Interviewer: A phenylalanine on a loop, amid many lysines and arginines, stands out at this site on the TfoX N-terminal domain-containing protein from Rhodospirillales.

The target sequence is: MAVSKDYLDWLCERLEPLGPITPRRMFSGAGLFIDGAMFGIVLNDTLYWKSDALTAAQFDAADCAPFSYQKKTGTTIVAALRKCPDEAFDEDDLLLDWARLGLEAGRRAALKKAARKARTKKPSAKASRAKKVKTKP

The starting nanobody is: EVQLVESGGGLVQAGGSLRLFCAASGFDIDADYMAWLRQAPGKRREWVALILDDFIELYADSVKDRFTISRDNAKNTVSLQMNSLKPEDTAIYFCARDVSEDSDLWGQGTQVTVSS

Predicted structure:
Amino acid sequence: MAVSKDYLDWLCERLEPLGPITPRRMFSGAGLFIDGAMFGIVLNDTLYWKSDALTAAQFDAADCAPFSYQKKTGTTIVAALRKCPDEAFDEDDLLLDWARLGLEAGRRAALKKAARKARTKKPSAKASRAKKVKTKP
Amino acid sequence: EVQLVESGGGLVQAGGSLRLFCAASGFDIDADYMAWLRQAPGKRREWVALILDDFIELYADSVKDRFTISRDNAKNTVSLQMNSLKPEDTAIYFCARDVSEDSDLWGQGTQVTVSS
């Protein structure tokens, strides 16, 4: 089930004070990005915020469940994605407070990714941006 | 040269398994987001599995109990283990890097055909 454009537009409008958000559709939802850093994601009509070790306690204190899915071997827990509390949607300032935690974690993750790319020293960082189309849909 | 090359596709009966591989050259896969997508005849390309930052693995609902994405940094490959295959899984499977609209890198794809 695809997330509606109206919902994404509504969400991005409320989150505008964070900065210029780029929603990117994936699966039946969308990732929310600022400057290439994913700070939130909508999956199965539920909004999740990025989290890491520095923000986990705030999400835990509010009982923000991690994203999870079932496999035959049991439940897989994605601790880096935390459900937005339902109450946050009632007030823009509260929604932004939670989103800022997601943005902090997302930016830290993006810095780690950029550091890994720089360490590889590959000329492809520039070349990959000018990629050749190998396969047409 | 920066390339992605998919392999491991083929014909399999329903209920069977296949493992797809994506070999990357010209860049290290641990520095990027990596994904598998598929395109069935007459249909739009759809996401199958994605590895994000901090080893977050996401799956389409239709495959999450049956497929597993993984990477092998030593071999610079991403793989997709596909179990309990169904005819609906018939498609060309593509490996992709980076979800940025300005710089998508795709392989040529590998055909998976699941017969009933």

How do they meet?

Designer: All structures and binding outcomes here are computational predictions, not assay measurements. Numbering runs sequentially along each chain, without an antibody scheme. That phenylalanine, target Phe27, meets binder Trp47, Leu50, Leu58 and Ala60. CDR1 faces a basic target helix, and CDR3 lies by target Arg24. This design is the first reference.

Interviewer: What happens with p.Asp32Tyr + p.Tyr33Phe + p.Ser100Asn?

Designer: Predicted affinity decreases sharply. In the reference, CDR1 Tyr33 rests against target Phe33 and Lys113, Asp32 grazes target Lys113 and Lys117, and CDR3 Ser100 grazes target Arg24. The variant has no reliable pose, so its contacts are unknown.

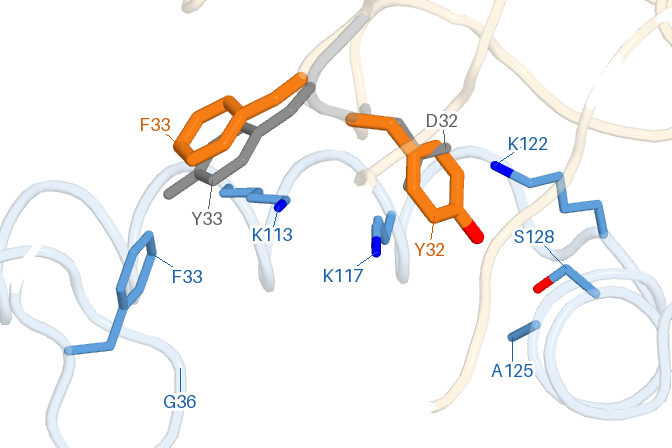
p.Tyr33Phe + p.Asp32Tyr overlaid on the reference pose near target Phe33, Lys113 and Lys117, with old side chains gray, new ones orange and target residues blue. In every panel, a dashed line is a polar contact in that particular model; the discussion ignores those that don't recur across predictions.

Interviewer: And p.Tyr33Phe alone?

Designer: It is predicted to be strongly deleterious, again without a dependable pose. Only a hydroxyl is removed, so a polar tip may matter here, though the tyrosine's packing contacts do not show why.

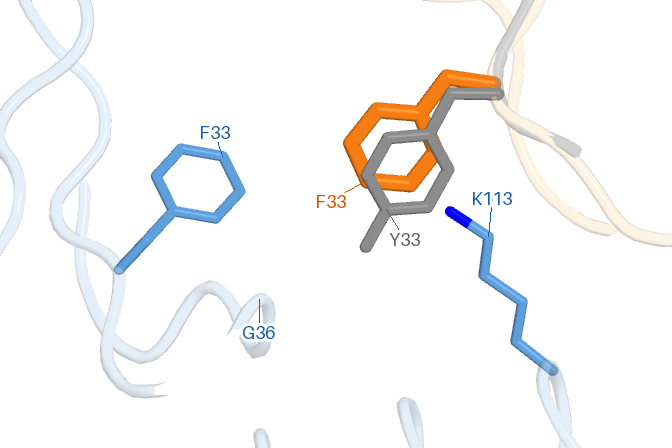
p.Tyr33Phe overlaid on the reference pose near target Phe33, Gly36 and Lys113.

Interviewer: How about p.Asp32Thr + p.Leu58Asp?

Designer: The design underperforms badly in silico and finds no convincing pose. CDR2 Leu58 normally nestles against target Phe27, Leu43 and Phe67, where burying a carboxylate would probably be costly. Removing Asp32's charge beside the target's lysines could also contribute.

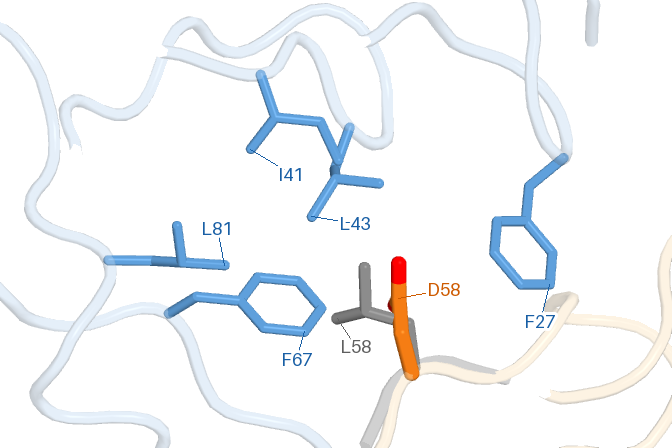
p.Leu58Asp overlaid on the reference pose near target Phe27, Leu43 and Phe67.

Interviewer: What does p.Glu57Ile do?

Designer: Predicted affinity increases, making this the reference. Both side chains at this CDR2 position merely brush target Tyr69, so local contacts explain little. The pose shifts: binder Leu52's backbone hydrogen-bonds to target Lys113, and binder Lys64 to the backbone of target Gln70, while binder Tyr59 leaves target Tyr69. Isoleucine's preference for strands might help.

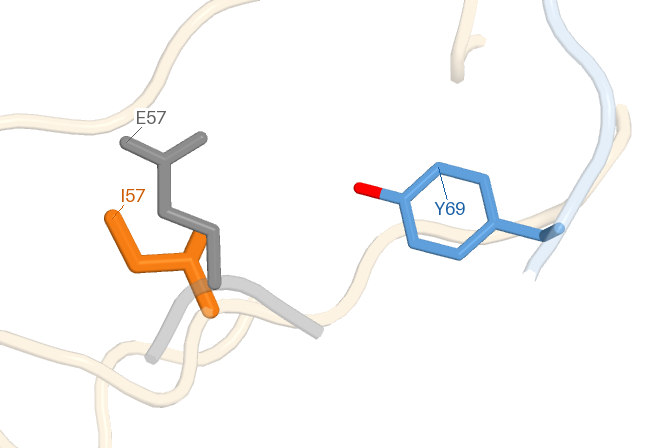
p.Glu57Ile beside target Tyr69.

Interviewer: And p.Asp30Glu + p.Asp98Leu + p.Val99Arg?

Designer: This outperforms the reference in silico and replaces it. CDR1 Glu30 keeps the aspartate's salt bridge to target Arg116. In CDR3, Leu98 gives up a salt bridge to target Arg24, but the pose moves and binder Asp104 forms one instead, with Glu101 alongside. Arg99 trades valine's packing on target Arg24, Met26 and Phe33 for a backbone hydrogen bond to that arginine. No substitution can be credited separately.

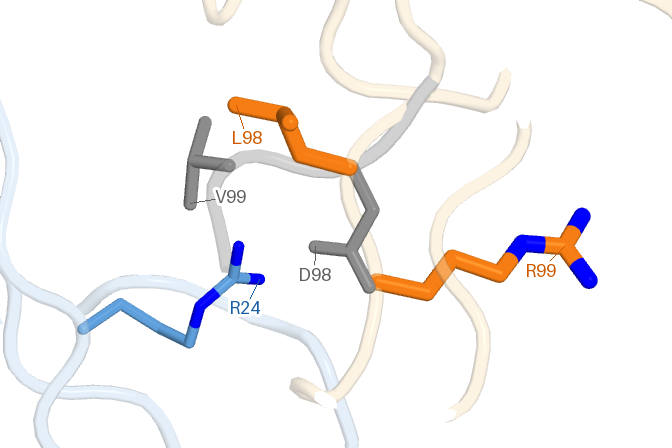
p.Val99Arg + p.Asp98Leu near target Arg24, with the old binder overlaid on the new pose.

Interviewer: What about p.Ile56Lys + p.Arg99Trp?

Designer: Together they are predicted to be highly deleterious. Trp99 packs widely, against target Arg24, Met26, Phe33, Met38 and Ile41, but the pose shifts and binder Tyr33 loses a hydrogen bond to the backbone of target Met38. CDR2 Ile56 lies against target Lys50, Val78, Ala80 and Leu81, whereas lysine keeps only the valine and alanine. A positive charge plausibly suits that greasy, lysine-edged patch poorly.

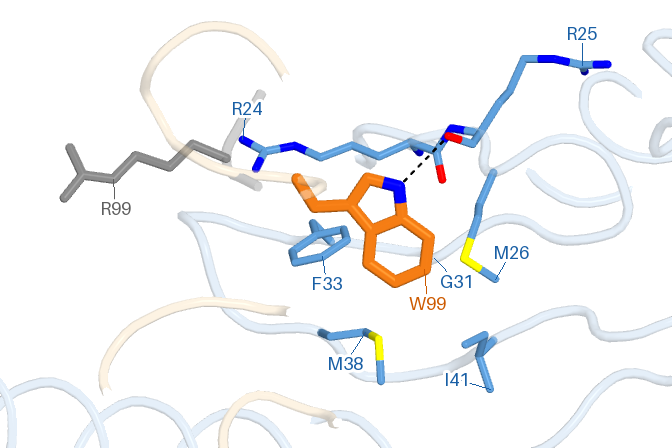
p.Arg99Trp near target Arg24, Met26, Phe33, Met38 and Ile41.

Interviewer: How does p.Ala31Asp + p.Tyr33Arg fare?

Designer: The pair is predicted to be beneficial and is carried forward. Ala31 hardly reaches the basic helix, whereas Asp31 packs against target Lys113 and Arg116 and forms a salt bridge with the latter. Arg33 keeps tyrosine's contact with target Phe33 and hydrogen-bonds to the backbone of target Gly36 instead of Met38. Binder Asp32 and Asp54 gain salt bridges to target Lys117 and Lys50, respectively. Better charge matching is a likely reason, though neither substitution is isolated.

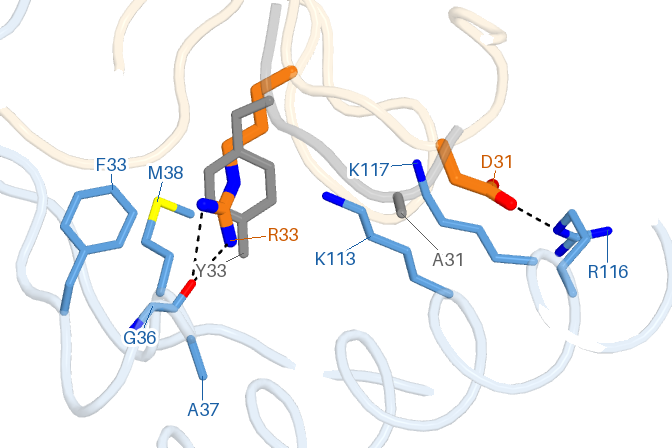
p.Tyr33Arg + p.Ala31Asp near target Phe33, Gly36, Met38, Lys113 and Arg116.

Interviewer: And p.Leu50Ile + p.Asp104Tyr?

Designer: Predicted affinity decreases. In CDR2, Ile50 keeps leucine's contact with target Phe27 but misses Met26. Tyr104 swaps the salt bridge to target Arg24 for a hydrogen bond to the backbone of target Arg25. The pose shifts, and binder Asp32 loses its bridges to target Lys113 and Lys117. Both packing and charge pairing appear to suffer.

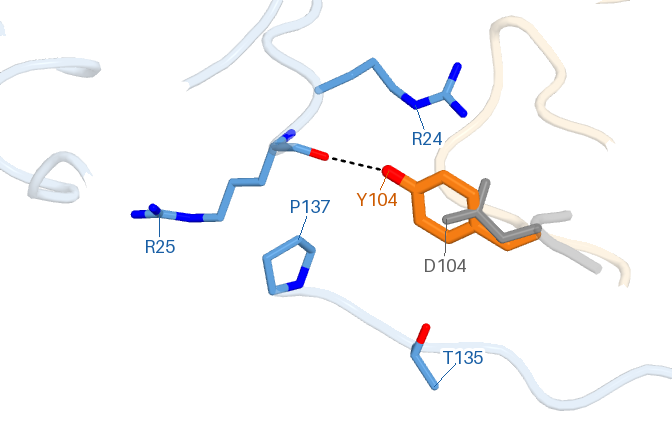
p.Asp104Tyr near target Arg24 and Arg25.

Interviewer: What comes of p.Ile29Val + p.Ser100Tyr + p.Glu101Gly?

Designer: It underperforms in silico. CDR1 position 29 has no stable target contact either way. Tyr100 reaches beyond serine to target Thr22, Phe33, Asp35 and Gly36, while Gly101 loses glutamate's light touch on target Arg24. Binder Asp32's bridge to target Lys117 also goes, which may offset the added packing.

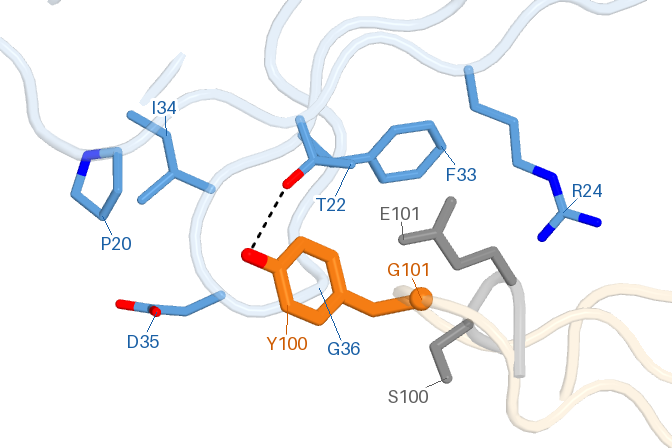
p.Ser100Tyr + p.Glu101Gly near target Thr22, Arg24, Phe33, Asp35 and Gly36.

Interviewer: And p.Phe55Asp + p.Ser100Tyr?

Designer: That combination is predicted to be deleterious. Neither residue at CDR2 position 55 engages the target steadily. Tyr100 packs against target Thr22, Arg24, Asp35 and Gly36 and adds hydrogen bonds, yet binder Asp32 parts from target Lys113 and Lys117. The bulky ring may gain its contacts at CDR1's expense.

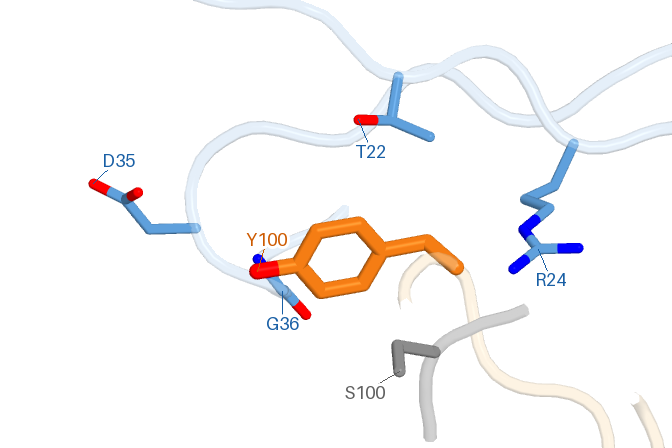
p.Ser100Tyr near target Thr22, Arg24, Asp35 and Gly36.

Interviewer: What is the effect of p.Asp54Phe?

Designer: Predicted affinity decreases steeply. CDR2 Asp54 pairs with target Lys50 and Lys112, whereas phenylalanine only leans on target Arg116. Binder Ile56 also loses target Lys50, and framework hydrogen bonds to target Lys71 disappear. This lone substitution suggests that the lysine pair needs an acidic partner.

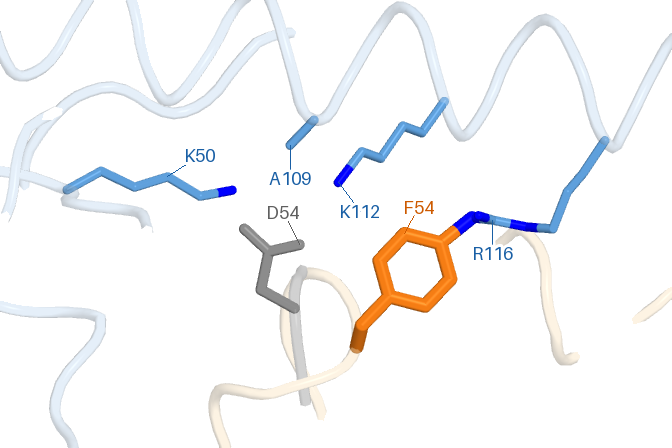
p.Asp54Phe near target Lys50, Lys112 and Arg116.

Interviewer: And p.Asp104His?

Designer: It underperforms by a wide margin in silico. The salt bridge to target Arg24 vanishes, and the largely neutral histidine finds no lasting partner. Binder Trp47 and Leu50 also lose target Met26, and Leu58 loses target Phe27, so that bridge may steady the hydrophobic center.

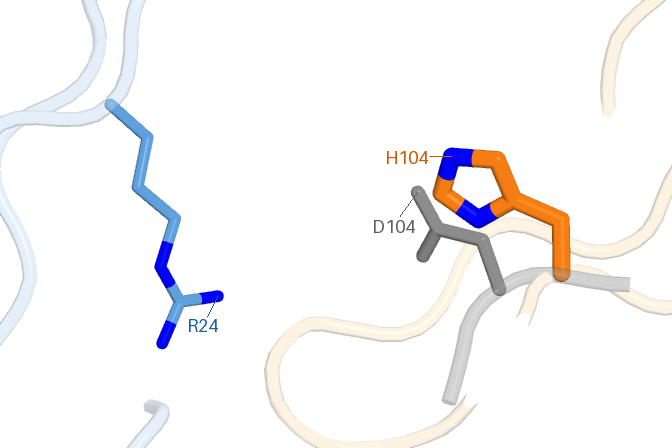
p.Asp104His near target Arg24.

Interviewer: What about p.Arg33Phe + p.Ser100Tyr + p.Glu101Gly?

Designer: The set is predicted to be severely deleterious. The binder's new Phe33 packs against target Phe33 and Met38 but cannot make arginine's hydrogen bond to target Gly36. Tyr100 bonds to that backbone instead, and Gly101 only skims target Thr22 and Arg24. The pose shifts, separating binder Asp54 from target Lys50 and binder Leu58 from target Phe27, probably costly losses.

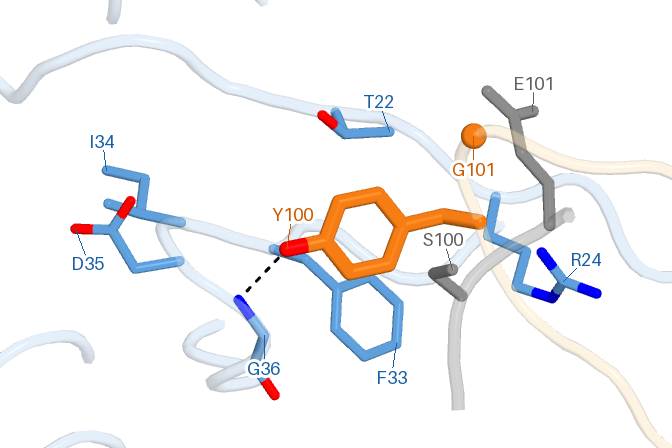
p.Ser100Tyr + p.Glu101Gly near target Thr22, Arg24, Phe33 and Gly36.

Interviewer: And just p.Ser100Tyr + p.Glu101Gly?

Designer: Predicted affinity decreases greatly even with Arg33 kept. Tyr100 packs against target Thr22, Phe33 and Gly36, and Gly101 makes no steady contact. Binder Asp32 loses target Lys117, and framework Lys64 and Phe67 lose backbone hydrogen bonds to target Lys71. The contacts do not readily explain why this pair fares worse than it does with p.Ile29Val.

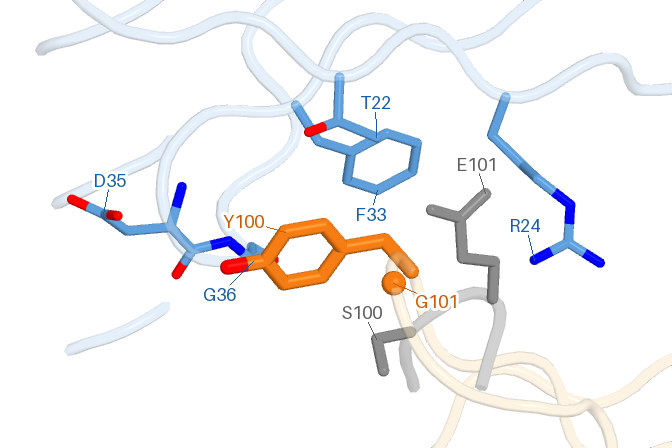
p.Ser100Tyr + p.Glu101Gly near target Thr22, Phe33, Asp35 and Gly36.

Interviewer: How does p.Glu30Gly + p.Glu101Ile + p.Asp104Glu do?

Designer: It underperforms heavily in silico. Glu104 preserves the salt bridge to target Arg24, and Ile101 touches that arginine only lightly, as glutamate does. Gly30, however, abandons the bridge to target Arg116. At target Lys113, binder Asp53 replaces Asp32, and binder Arg33 brings a like charge close. Weaker pairing with the helix is a plausible cause, but is not isolated.

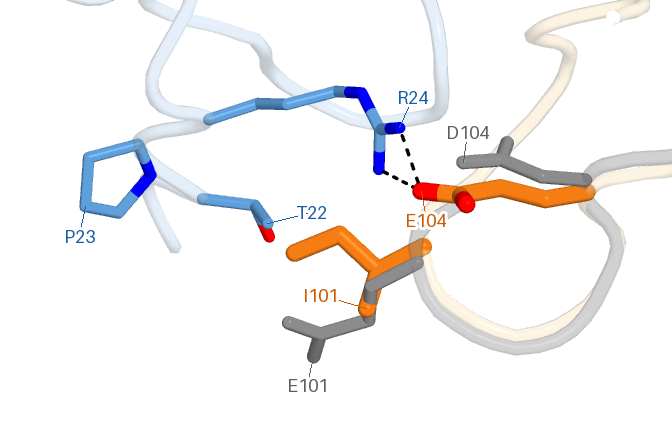
p.Asp104Glu + p.Glu101Ile near target Thr22, Pro23 and Arg24.

Interviewer: Which design is best overall?

Designer: The reference carrying p.Asp30Glu + p.Ala31Asp + p.Tyr33Arg + p.Glu57Ile + p.Asp98Leu + p.Val99Arg. It far outperforms the start in silico, with a confidently modelled interface, although binder Arg99 sits near the like charges of target Lys113 and Lys117.

Its sequence is: EVQLVESGGGLVQAGGSLRLFCAASGFDIEDDRMAWLRQAPGKRREWVALILDDFIILYADSVKDRFTISRDNAKNTVSLQMNSLKPEDTAIYFCARLRSEDSDLWGQGTQVTVSS

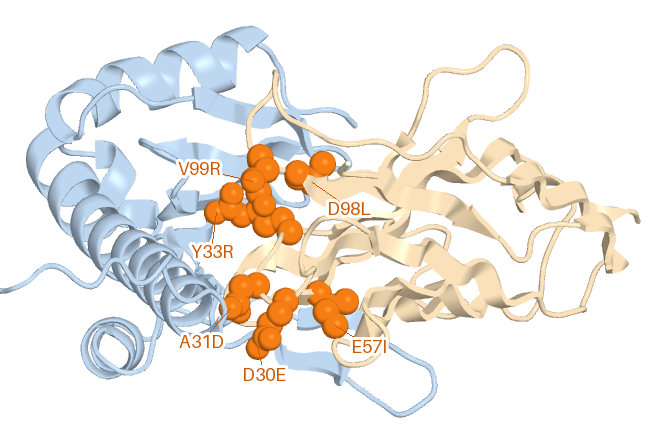
The final complex, with the target pale blue, the binder pale orange and side chains that differ from the start as orange spheres.

Interviewer: What does this target want from a binder?

Designer: The predictions favor a hydrophobic center ringed by acids. Binder Trp47, Leu50, Ile56 and Leu58 cover the surface around target Met26, Phe27, Leu43, Phe67 and Leu81. Acids at binder positions 30 to 32 meet target Lys113, Arg116 and Lys117; binder Asp54 meets target Lys50 and Lys112, and binder Asp104 meets target Arg24. Binder position 33 seems to need a side chain that both packs and donates a hydrogen bond, and position 57 prefers isoleucine to glutamate.

The predictions argue against replacing Asp54 or Asp104 with uncharged rings, or Tyr33 with phenylalanine. Less certainly, since they come only in combinations, they disfavor charges at binder positions 56 and 58, glycine at 30, and bulky aromatics at 99 and 100, whose extra packing comes with lost contacts elsewhere.